Q: The target is the PRC barrel domain of ribosome maturation factor RimM from Ehrlichia ruminantium: ENEFYHSDLVGLQVILEDNNIFGTIKKIYNFGSCDIIEILLYNSKKSTMLPFSKDIFTHINTKERYVILKLPEIIG

The starting nanobody, numbered sequentially along its chain, is: EVQLVESGGGLVQAGGSLRLSCAASGFTDDYYVDYWYRQAPGKQRVVVASIVNADRINYSNSVKGRFTISRDNAKNTVYLQMNSLKPEDTAVYYCARVDVELFGVYKHWGQGTQVTVSS

Computed backbone of the complex, before any changes:
């Protein structure tokens, strides 16, 4: 299981499991016991903030410079 | 309050065409992923087509070359043009939209519209 420095993640492309483009990792924040990833949305000035967990970011490829984001099944 | 409403389904002969519409209302953001799904009797709901912000489009292999997804941002409406219809295209068709807020990502569903293709 690979460990990643936060600086290795900034700038990576975020794609959905169905290969649809989502955005780019802009910044990583530490809030107490968990990390939050800020993602700049594709063709947008807006960002979203999601917990950095394996349930959400299911694959990280620093060589090819992308991550795969799994959308939650539950609204909200 | 956000809403997706499908229309345009119906009964059509094999080889025919239908155009589905998905009217979106109440959405205020500028990034969306729009989907058409379908669910045949006794089957799981599956993706047919997707479009990101009107410019990145994907299709399932079973509909490539026959179906076209598009979006009219001025009308807040997503379309699915279905040509060369086959009996195996018979299903309830659903539109869905991924919408992104500051602290969450949400998927919204329409009510579905029935498409029946007779041989």
């Amino acid at each position: 299981e690979n460990e990643f420095y936060h600086s290795d993640l900034v700038g990576l492309q975020v794609i959905l499991e169905d290969n649809n483009i989502f955005g780019t990792i802009k910044k990583i924040y530490n809030f107490g016991s968990c990390d939050i990833i800020e993602i700049l949305l594709y063709n947008s000035k807006k960002s979203t903030m999601l917990p950095f967990s394996k349930d959400i970011f299911t694959h990280i490829n620093t060589k090819e410079r992308y991550v795969i984001l799994k959308l939650p099944e539950i609204i909200g | 309050e956000v809403q997706l409403v499908e229309s345009g389904g119906g009964l059509v002969q094999a080889g025919g065409s239908l155009r589905l519409s998905c009217a979106a209302s109440g959405f205020t953001d500028d990034y969306y992923v729009d989907y058409w799904y379908r669910q045949a009797p006794g089957k799981q709901r599956v993706v047919v087509a997707s479009i990101v912000n009107a410019d990145r489009i994907n299709y399932s292999n079973s509909v490539k070359g026959r179906f076209t997804i598009s979006r009219d941002n001025a009308k807040n409406t997503v379309y699915l043009q279905m040509n060369s219809l086959k009996p195996e295209d018979t299903a309830v068709y659903y539109c869905a939209r991924v919408d992104v807020e500051l602290f969450g990502v949400y998927k919204h569903w329409g009510q579905g519209t029935q498409v029946t293709v007779s041989s």

A: Every structure and effect described here is a computed prediction, not a measurement.

Q: Is V105->L, in the binder's CDR3, predicted to strengthen or weaken binding?

A: It is predicted to weaken it, so the starting design remains the reference. Valine rests against target F22, L50 and L71. Leucine keeps the first two but trades L71 for L69 and P72, so the longer side chain may fit this hydrophobic patch less well in this setting.

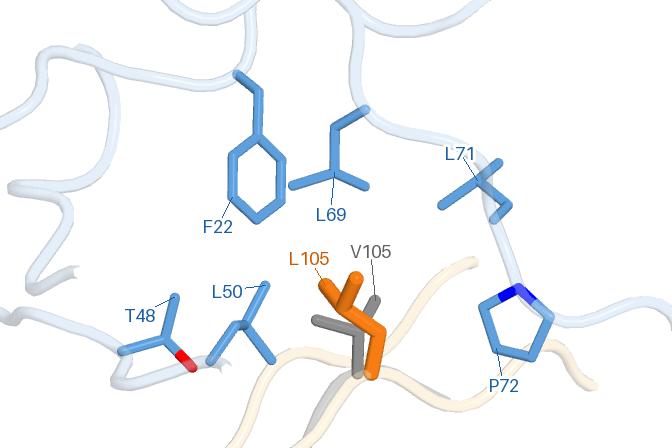
V105->L near target F22, L50, L69, L71 and P72, with the old side chain gray, the new one orange and target residues blue. Dashes in these pictures mark polar contacts in a single prediction; a bond that most other predictions lack is treated as absent in the text.

Q: Is the variant with Y31->D in CDR1 and E101->G in CDR3 better, worse or the same?

A: Far worse, by prediction, with no reliable placement on the target. In the reference, binder Y31 lies against target F22, L41 and Y42 and hydrogen-bonds to the I21 backbone, while the backbone of binder E101 bonds to target T48. A small, charged aspartate probably replaces that ring poorly, but the two mutations are not separated.

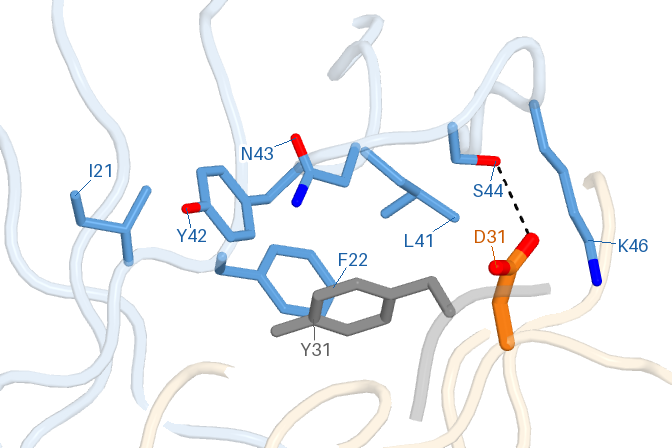
Y31->D with target I21, F22, L41 and Y42.

Q: Which way does binding move with V52->T in CDR2 and H108->A in CDR3?

A: Predicted binding moves downward. Valine sits against target N20 and Y42, whereas the similarly sized but more polar threonine only brushes N20. Binder position 108 goes from no stable contact to grazing target I74. Elsewhere, binder W109 gains a hydrogen bond, but D30, V33 and R56 lose contacts. Reduced packing is a plausible cause, though either mutation could be responsible.

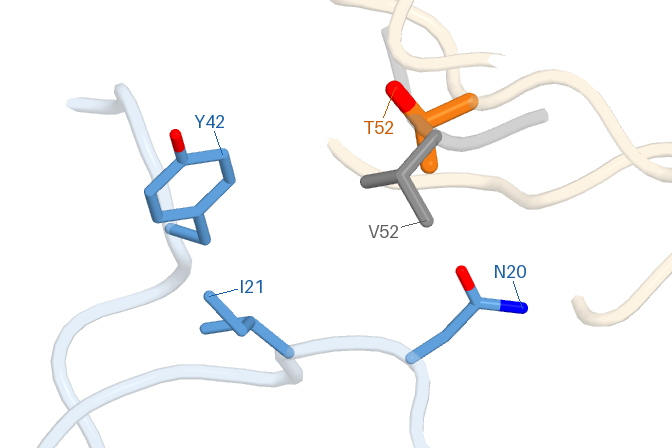
V52->T with target N20, I21 and Y42.

Q: Are T28->M, V52->L and G104->P, one in each CDR, a gain or a loss?

A: A large predicted loss, and no dependable complex emerges. In the reference, binder T28 and G104 only skim target K46 and T48 respectively, while binder V52 meets target N20 and Y42. Proline restricts the backbone and might distort CDR3, but no single mutation can be blamed.

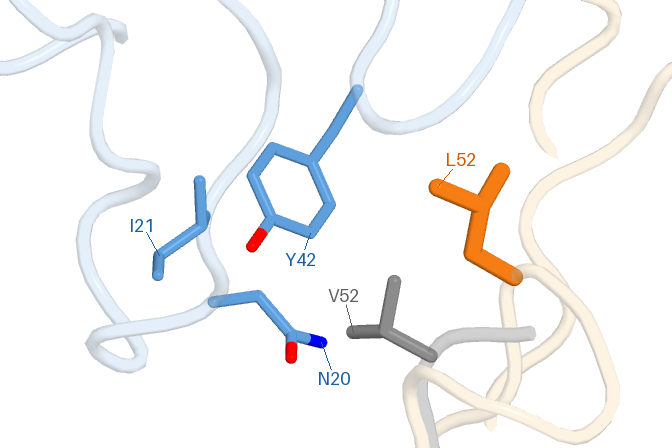
V52->L with target N20, I21 and Y42.

Q: Should V52->Q alone strengthen or weaken binding?

A: Neither; predicted binding stays about the same, and valine is kept. Glutamine gives up target N20 but retains Y42, leans on I21 and hydrogen-bonds to its backbone. Binder R56 also gains a bond to the target N19 backbone. The new contacts seem to offset the lost one.

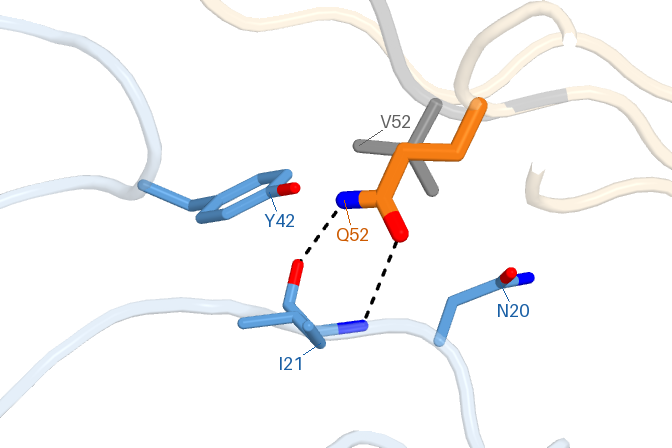
V52->Q with target N20, I21 and Y42.

Q: Is D55->Y in CDR2 better than the reference, worse or the same?

A: It is predicted to be worse. Aspartate lightly touches target Y42 and N43, and tyrosine settles against N43 alone. These contacts do not explain the decline.

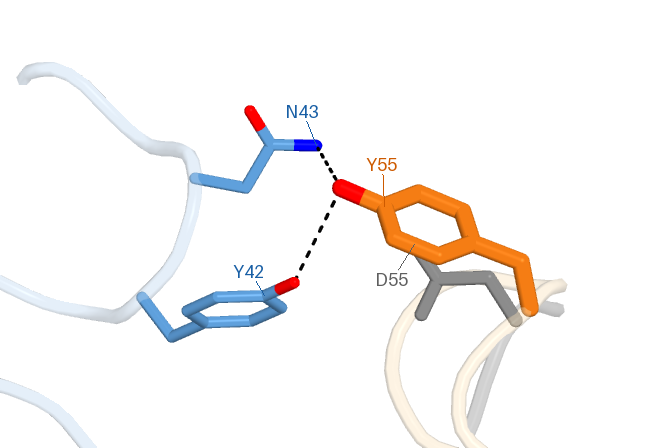
D55->Y with target Y42 and N43.

Q: Which direction does binding take with L102->E in CDR3?

A: Predicted binding stays roughly flat, so leucine remains. Both residues use their backbone to hydrogen-bond with target T48 and the M49 backbone, in a strand. That may be why such a different side chain is tolerated.

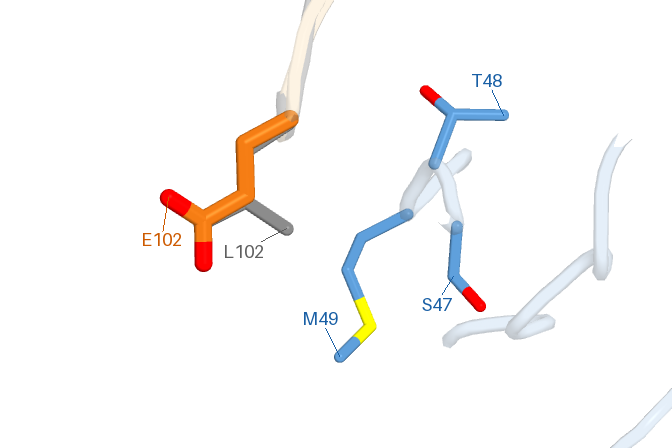
L102->E with target S47, T48 and M49.

Q: Is G104->H, also in CDR3, a gain or a loss?

A: A predicted gain, and this variant becomes the reference. Glycine grazes target T48, while histidine has no consistent target contact, so the contacts offer no explanation. Replacing a flexible glycine might steady the loop.

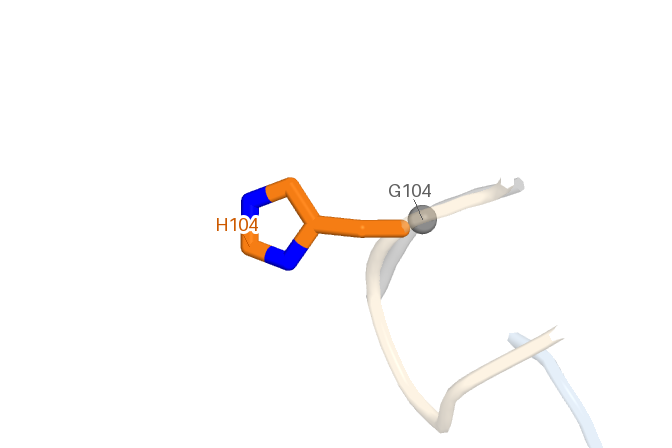
G104->H, with no target residue close enough to be drawn.

Q: Do V33->I in CDR1 and Y106->T in CDR3 strengthen or weaken binding?

A: They are predicted to strengthen it, and both join H104 in the reference. Binder position 33 moves from the target's polar N20 to its aromatic F22, plausibly a better partner for an aliphatic side chain. Threonine keeps tyrosine's contact with target I74.

Nearby, binder D30 exchanges a hydrogen bond to target S44 for a salt bridge with K46. Binder Y31 leaves target I21 and F22 to meet S44 and bond to the Y42 backbone. The credit belongs to the two mutations jointly.

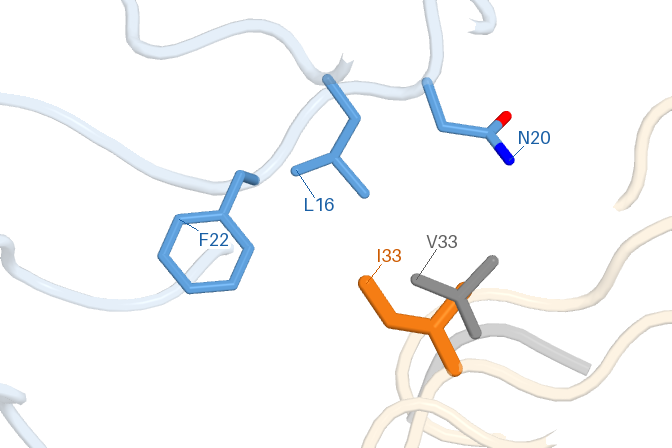
V33->I with target L16, N20 and F22.

Q: Is V52->L with E101->T better, worse or the same?

A: Worse, in the prediction. Leucine holds target Y42 but loses N20, and binder N53 loses its hydrogen bond to the target N43 backbone. Binder position 101 keeps its backbone bond to target T48. This suggests the trouble lies in CDR2, without isolating it.

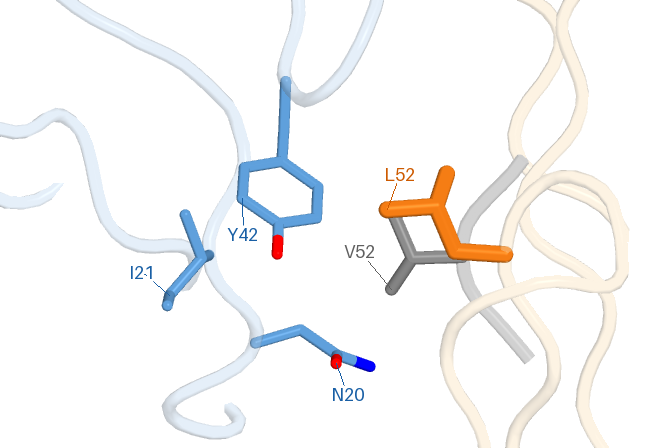
V52->L beside target N20, I21 and Y42.

Q: Where does binding go with Y31->H plus N53->L and R56->E in CDR2?

A: Predicted binding falls sharply. Histidine bonds to target K46, abandoning tyrosine's contacts with L41, Y42 and S44. Leucine loses asparagine's bond to the target N43 backbone. Glutamate merely brushes target N43, where arginine lay against I21 and Y42. Binder Y37 and K107 pick up target D18 as binder Y35 releases it, which apparently cannot make up for the combined losses.

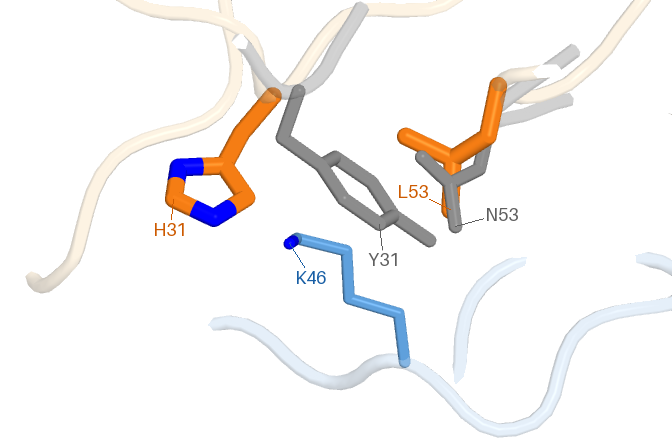
Y31->H and N53->L with target K46, the old binder laid onto the new pose.

Q: Do S50->N in CDR2 and L102->I amount to a gain or a loss?

A: A predicted loss. Asparagine keeps serine's hydrogen bond to target N20, and isoleucine keeps the backbone bonds to target T48 and M49. However, binder Y35 and V52 both lose target N20, even as binder V47 gains target D18. The larger asparagine may disturb its neighbours, though isoleucine could also contribute.

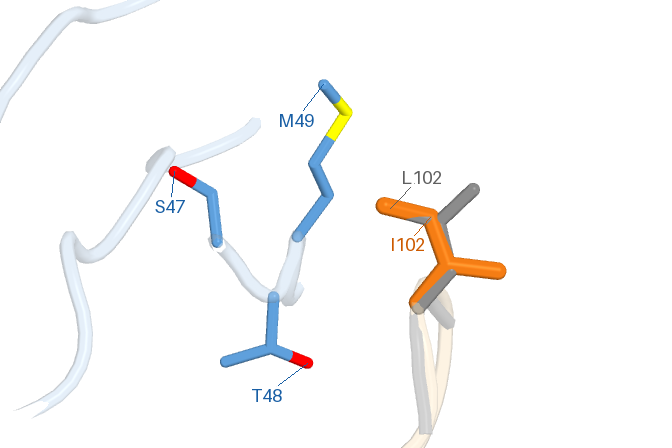
L102->I with target S47, T48 and M49.

Q: Are I57->T in CDR2, E101->G and V105->L together expected to strengthen or weaken binding?

A: They are expected to strengthen it, and all three enter the reference. Threonine just reaches target N20, where isoleucine had no stable contact. Glycine preserves the backbone bond to target T48. Leucine keeps target F22 and L50 and exchanges T48 and L71 for P72.

Binder Y35 also shifts from target D18 and N20 onto L71, binder I33 adds target L16, and binder S50 bonds to target D18. V105->L alone was unfavourable in the starting design, so its surroundings seem to matter: perhaps Y35 now covers the spot leucine vacates. No one mutation can take the credit.

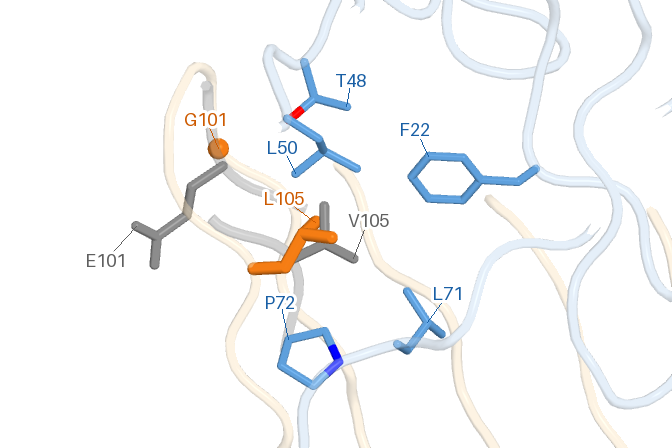
V105->L and E101->G with target F22, T48, L50, L71 and P72.

Q: Is A54->G in CDR2 better, worse or the same?

A: It is predicted to be about the same, so alanine stays. Neither residue makes lasting contact with the target, which fits a methyl group of little consequence here.

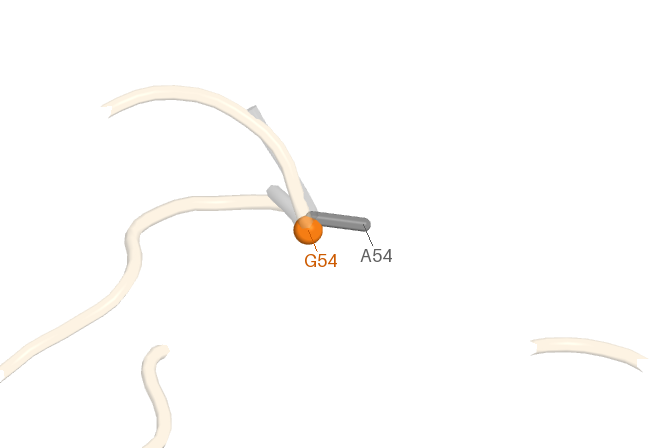
A54->G, with no target residue near enough to be drawn.

Q: Which way does S50->K move binding?

A: Steeply downward, by prediction. Serine hydrogen-bonds to target D18 and N20, while lysine forms a salt bridge with D18 and loses N20. Binder I33 shifts from target L16 to L71, binder Y35 loses that L71 contact, and binder V52 loses target Y42. The long side chain probably disrupts more than its charge repays.

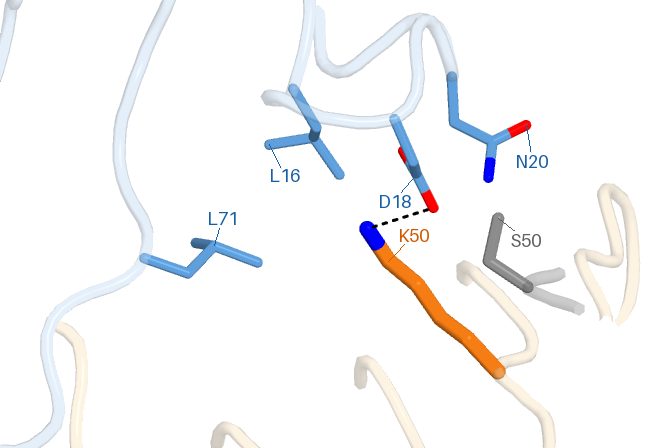
S50->K with target L16, D18, N20 and L71.

Q: Is Y31->L with R56->F a gain or a loss?

A: A large predicted loss. Leucine retains target L41 but loses S44 and the bond to the Y42 backbone. Phenylalanine lies against target I21 and Y42 as arginine does, but the binder's backbone bond to target N20 disappears. Binder V52, N53 and D55 lose contacts with target Y42 or N43 too. Hydrophobic contact alone seems insufficient here, though the mutations' shares are unknown.

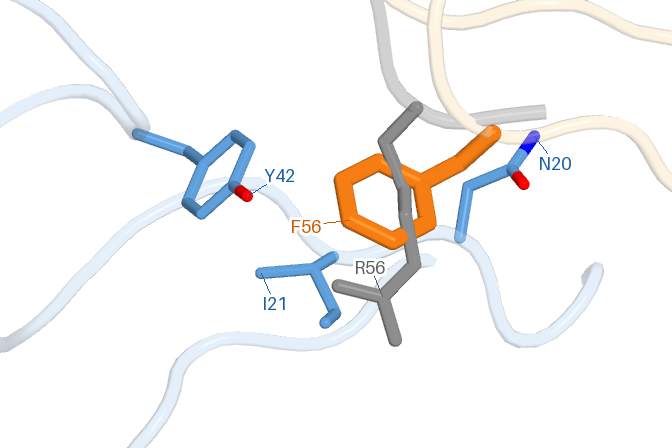
R56->F with target N20, I21 and Y42.

Q: Which design comes out best overall?

A: The one carrying V33->I, I57->T, E101->G, G104->H, V105->L and Y106->T. It is predicted to bind far better than the start, with a confidently modelled interface.

Its sequence is: EVQLVESGGGLVQAGGSLRLSCAASGFTDDYYIDYWYRQAPGKQRVVVASIVNADRTNYSNSVKGRFTISRDNAKNTVYLQMNSLKPEDTAVYYCARVDVGLFHLTKHWGQGTQVTVSS

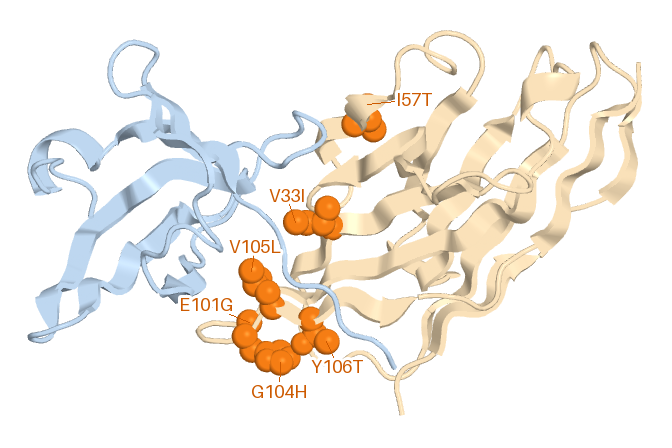
The whole final complex, with the target pale blue, the binder pale orange and side chains that differ from the start as orange spheres.

Q: What does this target want from a binder?

A: The predictions favor hydrophobic cover for target L16, F22, L41, L50, L71 and P72, supplied by binder I33, Y35, V98, V100 and L105, with leucine at 105 favored only in combination. Along the target strand at T48 and M49, binder positions 101 and 102 contribute backbone hydrogen bonds while binder F103 supplies packing. Histidine is preferred to glycine at binder 104, despite lacking a stable contact.

At the target's loops, they favor packing combined with polar bonds. That means tyrosine at binder 31, a small hydrogen-bonding serine at 50, valine or glutamine at 52, and binder N53, D55, R56 and N58 facing target D18 to I21, Y42 and N43. Binder D30 and K107 add salt bridges to target K46 and E73 respectively.

They disfavor lysine at binder 50 and tyrosine at 55. Every variant replacing binder Y31 or R56 fares far worse, although none changes either alone. Above all, the predictions discourage adding one attractive contact at the expense of those its neighbours already make.